Side-chain changes in a minibinder for a bacterial transposase domain

The starting design was an 84-residue minibinder that laid three strands against the target's own strands and rested two helices on a partly aromatic surface. Its target was a putative bacterial transposase, annotated as a helix-turn-helix domain.

Target sequence: MNIAYRFRIYPTEEQKILLGKTFGCCRFLYNQMLNDKIREYEKTKKMLKNTPAMYKKEYPFLKEVDSLALANVQLHLEKAYKNFFRDPKIGFPRFKSKHHSKNSYTTNVVNGNILVESKRIRLPKLKWIAMKKHREPAEGLRLKSVTG

Starting binder: DDDYNAIDNTPDGDGYGVLIMKSAKTGEILKATVEYYGTEEEAKMSPEERKRLKEKNRKKRKVNEKLRKHLKENEPEEFKKLSN

Here is the predicted structure of the unmutated complex.
């Protein structure tokens, strides 16, 4: 069982700019990869196996943001298709818009690239961001959620 | 999505947050999800824009349904891999 903690962070204006770019890059990449999978099926009846790396030459602005965030885009899109293939009643991969989709991205721990301290967090490309951290609760199934 | 117990300190109003996932067994950080809690952008989407996006997604859903059926019927090994 994993434990997740949600904390408020307080980025600087420069960090907000990069966060906005990261949200936009992830949304753009997701939509571009989804569109290309659909076009490939229409032309060849085959499923395109595309990766973020295939898009960085044509869209060099993708290099400005956390590459692990972009890798997670591929994982999320592949999971959406996997869920759809297992049970088409659950839904299907959908195009996202800036105004319709949640602004978020996921990144992973690689070689100590994410560090958490009591009042700040270090994230790839963003450096240290001010954060408000609370005590960790006791583990297990007794806690469902905490609203701050 | 992994199974987890969550502690939600999401602030009232607009702002940024981070969801940090740790292994309960080792205490190691596994991943982080950065979020913006801003409803202003969603509230500004016009009804016509919402309708266009829904129609666009509905058309693409039909293509994906055909893709799924085609792979299941004609490429069963590939379908099995993609379903796992």
């Amino acid at each position: 069982m994993n434990i997740a903690y949600r904390f408020r962070i307080y980025p600087t204006e420069e960090q907000k700019i990069l966060l906005g770019k990261t949200f936009g890059c992830c949304r753009f990449l997701y939509n571009q990869m989804l569109n290309d999978k659909i076009r490939e099926y229409e032309k060849t009846k085959k499923m395109l196996k595309n990766t973020p790396a295939m898009y960085k030459k044509e869209y060099p602005f993708l290099k400005e943001v956390d590459s692990l965030a972009l890798a997670n885009v591929q994982l999320h899109l592949e999971k959406a298709y996997k869920n759809f293939f297992r049970d088409p009643k659950i839904g299907f991969p959908r195009f996202k818009s800036k105004h319709h989709s949640k602004n978020s991205y996921t990144t992973n721990v690689v070689n100590g690239n994410i560090l958490v301290e009591s009042k700040r967090i270090r994230l790839p490309k963003l450096k240290w961001i001010a954060m408000k951290k609370h005590r960790e609760p006791a583990e297990g199934l007794r806690l469902k959620s905490v609203t701050g | 999505d992994d199974d987890y117990n969550a502690i939600d300190n999401t602030p009232d109003g607009d702002g940024y947050g981070v969801l940090i996932m740790k292994s309960a067994k080792t205490g190691e950080i596994l991943k982080a999800t950065v979020e913006y809690y801003g409803t202003e952008e969603e509230a500004k989407m016009s009804p016509e824009e919402r309708k266009r996006l829904k129609e666009k997604n509905r058309k693409k859903r039909k293509v994906n349904e055909k893709l799924r059926k085609h792979l299941k019927e004609n490429e069963p090994e590939e379908f099995k891999k993609l379903s796992n």

The structures and binding effects described here were computed, and none was measured. Each candidate was made from the parent sequence, meaning the best design up to that point, and every change was to the binder.

The first candidate carried A32V, in the third strand, where alanine made a backbone hydrogen bond with target T107. The prediction was that this change would leave binding essentially untouched. Valine kept the bond and reached target I114, I121 and L123, but the extra hydrophobic contact apparently added little. The parent sequence stood.

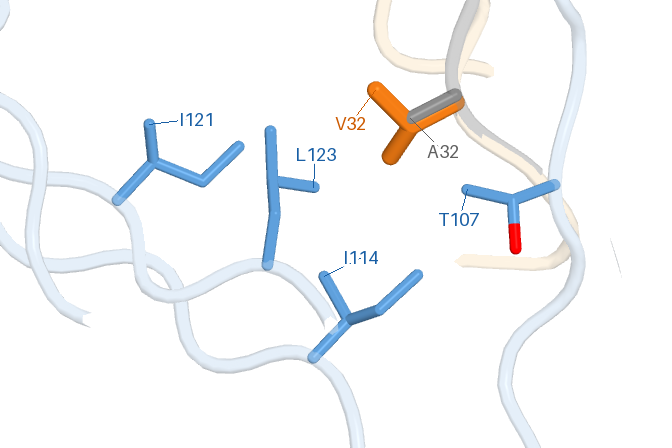
A32V beside target T107, I114, I121 and L123, with the old side chain in gray, the new one in orange and target residues in blue. These views use one predicted model apiece and draw its polar contacts as dashes; a bond that most other predictions lack is treated as absent in the text.

In A6V/D12P/E41Q, the first-strand alanine had grazed target A4 and V146, while loop residues D12 and E41 had backbone hydrogen bonds to target R8 and H99, respectively. Built from the parent sequence, this variant was predicted to be the stronger binder, and it took over. V6 and P12 made only light contact, and Q41 hydrogen-bonded to target N103. That bond, valine's preference for strands or a stiffer loop could each have helped.

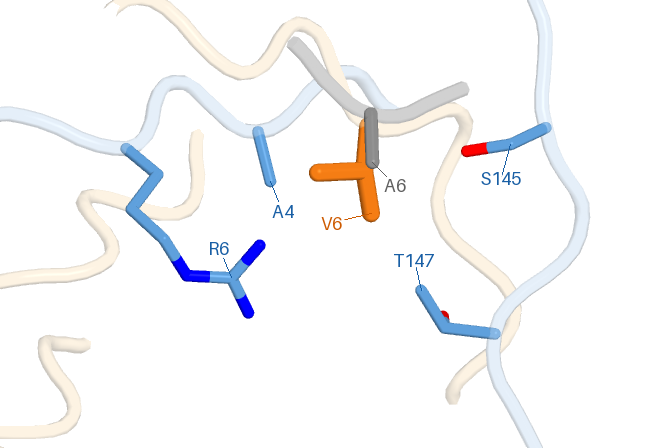
A6V with target A4, R6, S145 and T147.

K56L replaced a first-helix lysine that lay against target F95. Once it was in the sequence, predicted affinity was higher, and the change was kept. Leucine met the same ring, probably offering it a better nonpolar partner while removing a positive charge near a basic target loop.

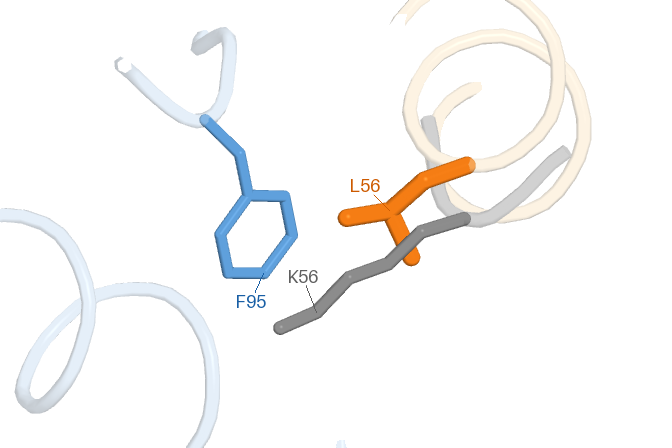
K56L next to target F95.

Y16I/E49H changed a second-strand tyrosine that touched target I9, P11, K16 and L19, and a helical glutamate that brushed target H99. All told, the variant was expected to bind more weakly, and it was dropped. I16 kept the backbone pairing with target I9 but no longer reached target K16, and H49 had no lasting contact. The smaller isoleucine may have covered its patch less well, though binder L53 and N57 also lost packing against target F95.

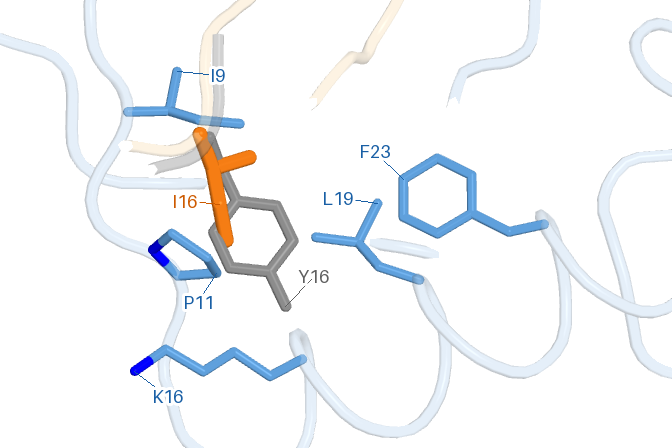
Y16I among target I9, P11, K16, L19 and F23.

Next came I29V/E35N. The loop isoleucine had touched target V109 and V116, and the third-strand glutamate had formed salt bridges with target R6 and K102. Put simply, the binder was predicted to stick much as before, so the parent sequence stayed. V29 retained target V109, and N35 lay against target S104 without the salt bridges, which suggested they were dispensable.

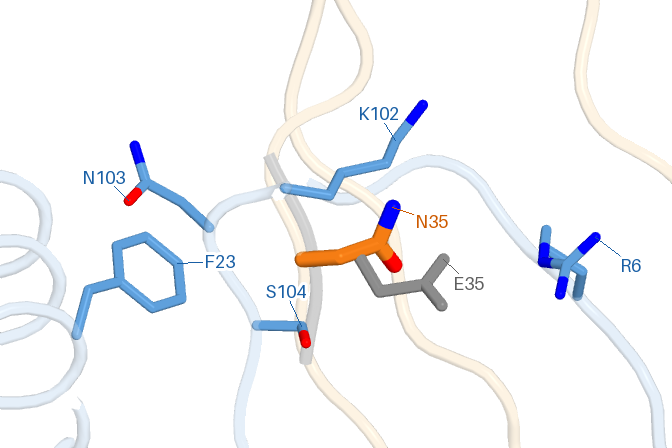
E35N with target R6, K102, N103 and S104.

Y37N/H70D replaced a third-strand tyrosine resting on target K102 and a first-helix histidine that touched target Y41 and K45, bonding to the latter's backbone. Judged against the parent sequence, its modelled hold was looser, and it was set aside. N37 only skimmed target K102, while D70 hydrogen-bonded to target Y41 and let go of K45. Losing either ring's packing could explain the result.

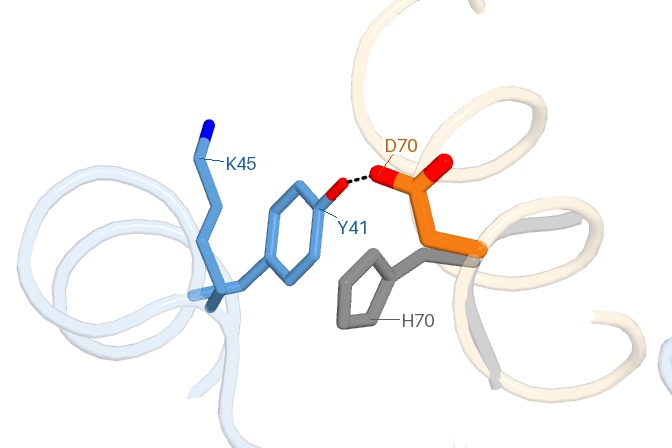
H70D beside target Y41 and K45.

In S23N/L53Y/L71M, the loop serine had grazed target N2. In the first helix, L53 had touched target F95 and H100, and L71 target F85. Together, the changes were predicted to compromise binding, and none was kept. N23 stayed peripheral and M71 still met target F85. Y53 lay against target S97 and H100 and traded packing on F95 for a bond to its backbone, possibly a poor exchange, although it was not tested alone.

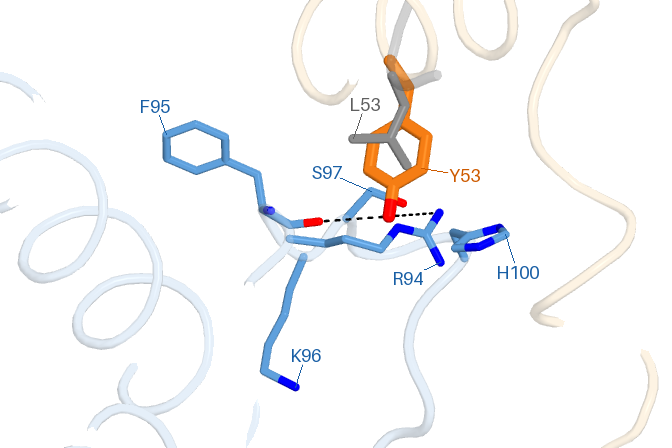
L53Y with target R94, F95, K96, S97 and H100.

K22E/K66R altered a second-strand lysine that paired with target I3 and touched Y5, and a first-helix lysine against target Y41. This variant was computed to be the weaker binder and went no further. Both new residues kept those contacts, and only binder M21's contact with target N2 disappeared, so the contacts offered little explanation. The charge reversal at position 22 was one possible cause.

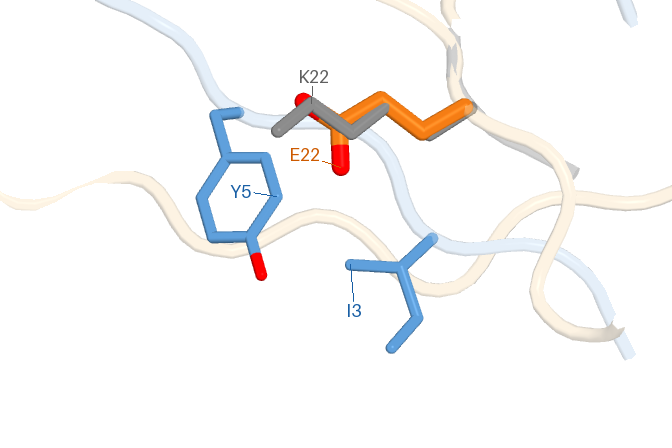
K22E alongside target I3 and Y5.

N5A/E35L/R68V spanned three regions. N5 had paired with target N2 and A4 and touched M1, and E35 had salt-bridged target R6 and K102. R68 had lain across target F84, F85 and P88, bonding to the F85 backbone. With these changes in the sequence, predicted affinity was lower, and the parent sequence remained. A5 kept only the backbone pairing, L35 lost the salt bridges, and V68 lost both target P88 and the hydrogen bond. Since those salt bridges had seemed dispensable earlier, positions 5 and 68 were the likelier causes.

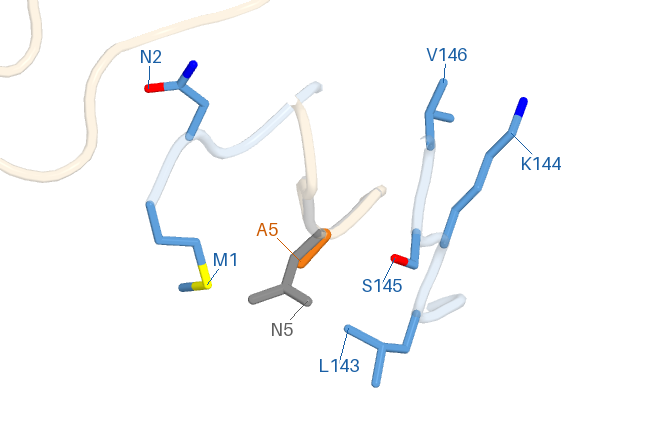
N5A with target M1, N2 and the stretch from L143 to V146.

D14P/G38L changed two loop residues, an aspartate in faint contact with target R8 and a glycine with no regular partner. All told, the variant was predicted to bind more strongly, and it became the parent sequence. P14 made a backbone hydrogen bond to target R8. L38 settled against target H99, S101 and K102 and paired with the S101 backbone. Both changes may have stiffened their loops, and leucine appeared to extend the third strand's interface, but their contributions could not be separated.

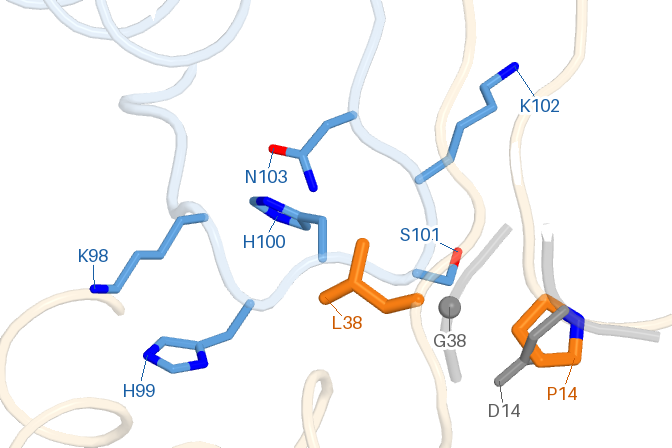
G38L and D14P, with target residues K98 through N103.

In P11Q/E42H/N57M, the loop proline had touched target R8 and H134, and binder E42 had a backbone hydrogen bond to target H99. N57, in the first helix, had sat against target F92, R94 and F95 and bonded to the F95 backbone. Put simply, this binder was predicted to stick far less tightly, and it was discarded. Q11 kept only a backbone bond to target R8, H42 lost its bond, and M57 retained only packing with target F95. Weakening several anchors at once probably accounted for the large drop.

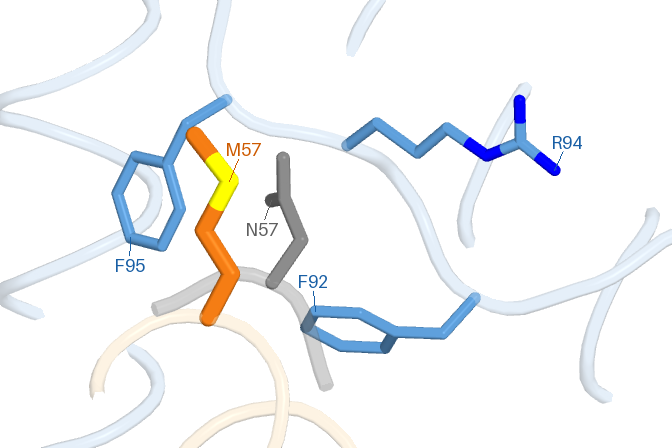
N57M beside target F92, R94 and F95.

Y16W returned to the tyrosine lying on target I9, P11, K16 and L19. Against the parent sequence, its predicted hold was neither firmer nor looser, so tyrosine stayed. Tryptophan preserved those contacts and added target F23. Alongside the isoleucine candidate, this suggested that either aromatic ring covered the patch adequately.

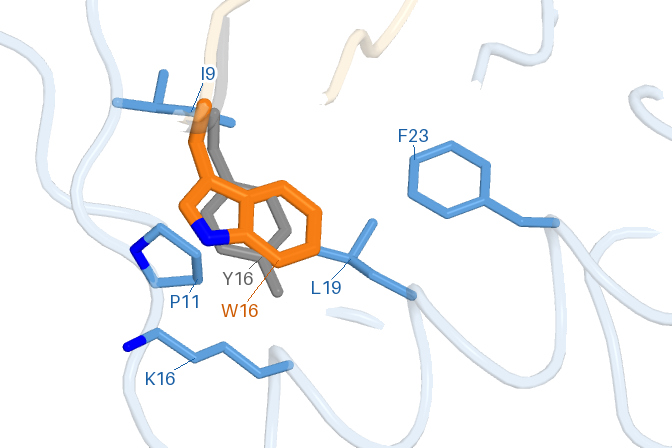
Y16W among target I9, P11, K16, L19 and F23.

N84Q lengthened the binder's C-terminal residue, which had a backbone hydrogen bond to target K82. Binding was expected to be largely unaffected, and the change was not adopted. Glutamine only brushed that lysine, so the bond at this presumably mobile end seemed to matter little.

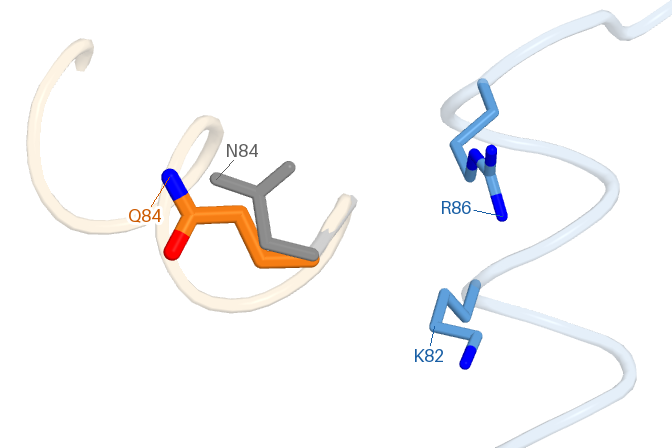
N84Q near target K82 and R86.

K60A shortened a first-helix lysine that touched target I38 and F95. The resulting variant was modelled as the stronger binder and was carried forward. Alanine sat against target F92 and F95. As at position 56, a nonpolar side chain probably suited this aromatic surface better than a long, charged one.

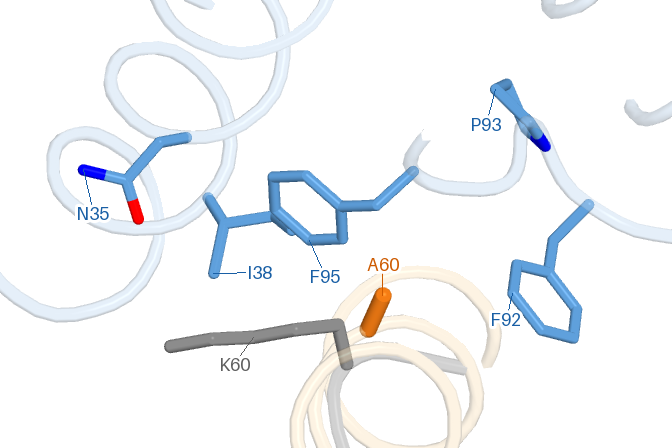
K60A with target N35, I38, F92, P93 and F95.

L82W enlarged a second-helix leucine resting on target M47 and F85. With it in place, computed affinity was about the same, and leucine was retained. Tryptophan also reached target E78, Y81 and K82, but covering that more polar surface may have cost as much as it gained.

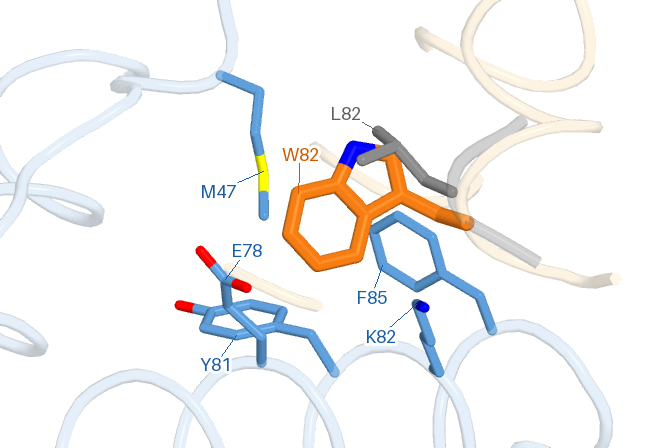
L82W beside target M47, E78, Y81, K82 and F85.

V18E/T33Y changed two strand residues. The valine had paired with target F7 and touched I9 and I121, and the threonine had hydrogen-bonded to target T106. Overall, the variant was predicted to bind more weakly and was left behind. E18 sat among target I9, I121 and L123, while Y33 bonded to target K102 and S104 in place of T106. A charge among hydrophobic side chains was the likely cost, though the tyrosine or the lost salt bridge between binder D8 and target R6 could have contributed.

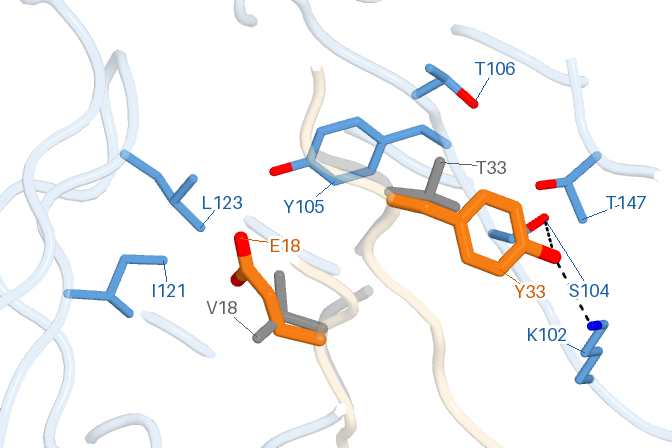
V18E and T33Y with target K102, S104, T106, I121, L123 and T147.

S23Y put a ring in place of the loop serine that grazed target N2. In short, the binder was expected to stick about as tightly as before, and the parent sequence stood. Tyrosine made the same faint contact, consistent with a position at the interface's edge.

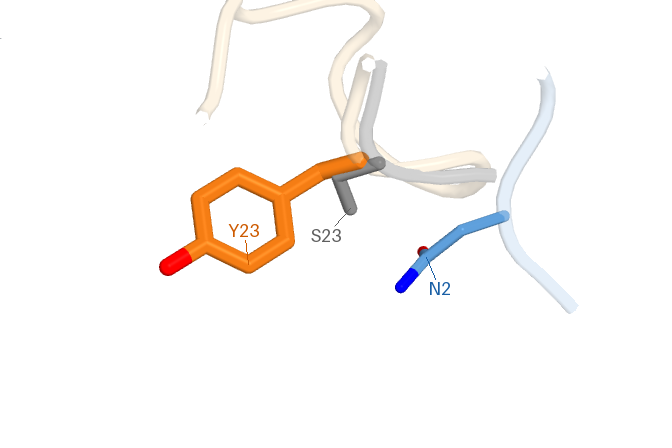
S23Y next to target N2.

L19F replaced a second-strand leucine lying over target A4 and R6. Compared with the parent sequence, its modelled hold was much the same, so it was not kept. Phenylalanine held on to target A4 but not R6, which suggested some latitude here.

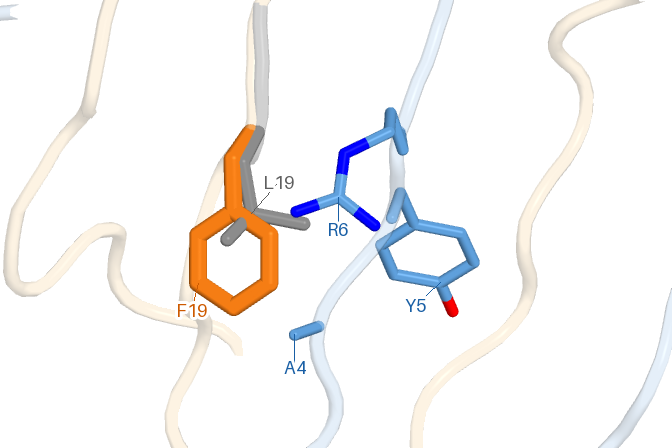
L19F over target A4, Y5 and R6.

In K31S/A32M/E65S, the third-strand lysine had touched target T106 and N108, the alanine had paired with target T107, and the helical glutamate had skimmed target F84. The changes were predicted to leave binding about where it was, and none was adopted. Both serines made only light contact, while M32 reached target I114, I121 and L123. As with valine, filling that space brought no evident benefit, though opposing effects could have cancelled here.

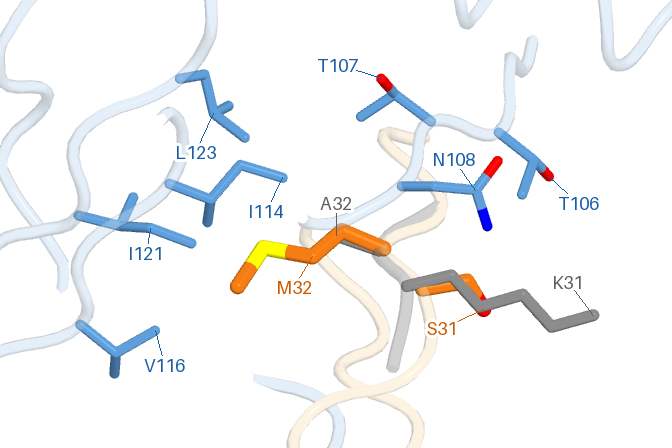
A32M and K31S with target T106, T107, N108, I114, I121 and L123.

The best design overall carried A6V/D12P/D14P/G38L/E41Q/K56L/K60A. It ranked far above the start in predicted binding, and its interface was modelled with confidence.

Final binder: DDDYNVIDNTPPGPGYGVLIMKSAKTGEILKATVEYYLTEQEAKMSPEERKRLKELNRKARKVNEKLRKHLKENEPEEFKKLSN

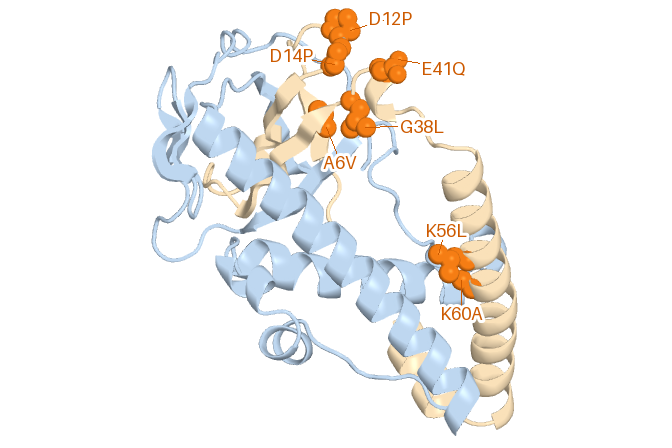
The whole final complex, with the target in pale blue, the binder in pale orange and side chains that differ from the start as orange spheres.

For this target, the predictions favored a binder that paired its backbone with the target's strands, through binder positions 5 and 7 and the even positions from 16 to 22 and 30 to 36. The better designs kept an aromatic ring at 16 and hydrophobic residues at 18 and 20, facing target I9, F7 and I121. They also had valine at 6, prolines at 11, 12 and 14, leucine at 38 and glutamine at 41, though these were only tested in combinations.

The clearest preferences lay along the first helix, where leucine at 56 and alanine at 60 each outranked lysine beside target F95. The predictions also favored keeping binder L53 there, L67, L71, F79 and a bulky nonpolar residue at 82 around target F85, and binder N57, R68 and H70, whose side chains could both pack and bond to the target's backbone. They disfavored candidates that removed those polar anchors or put glutamate at 18 or 22, and they gave no reward for extra bulk alone at binder positions 16, 19, 23, 32 or 82.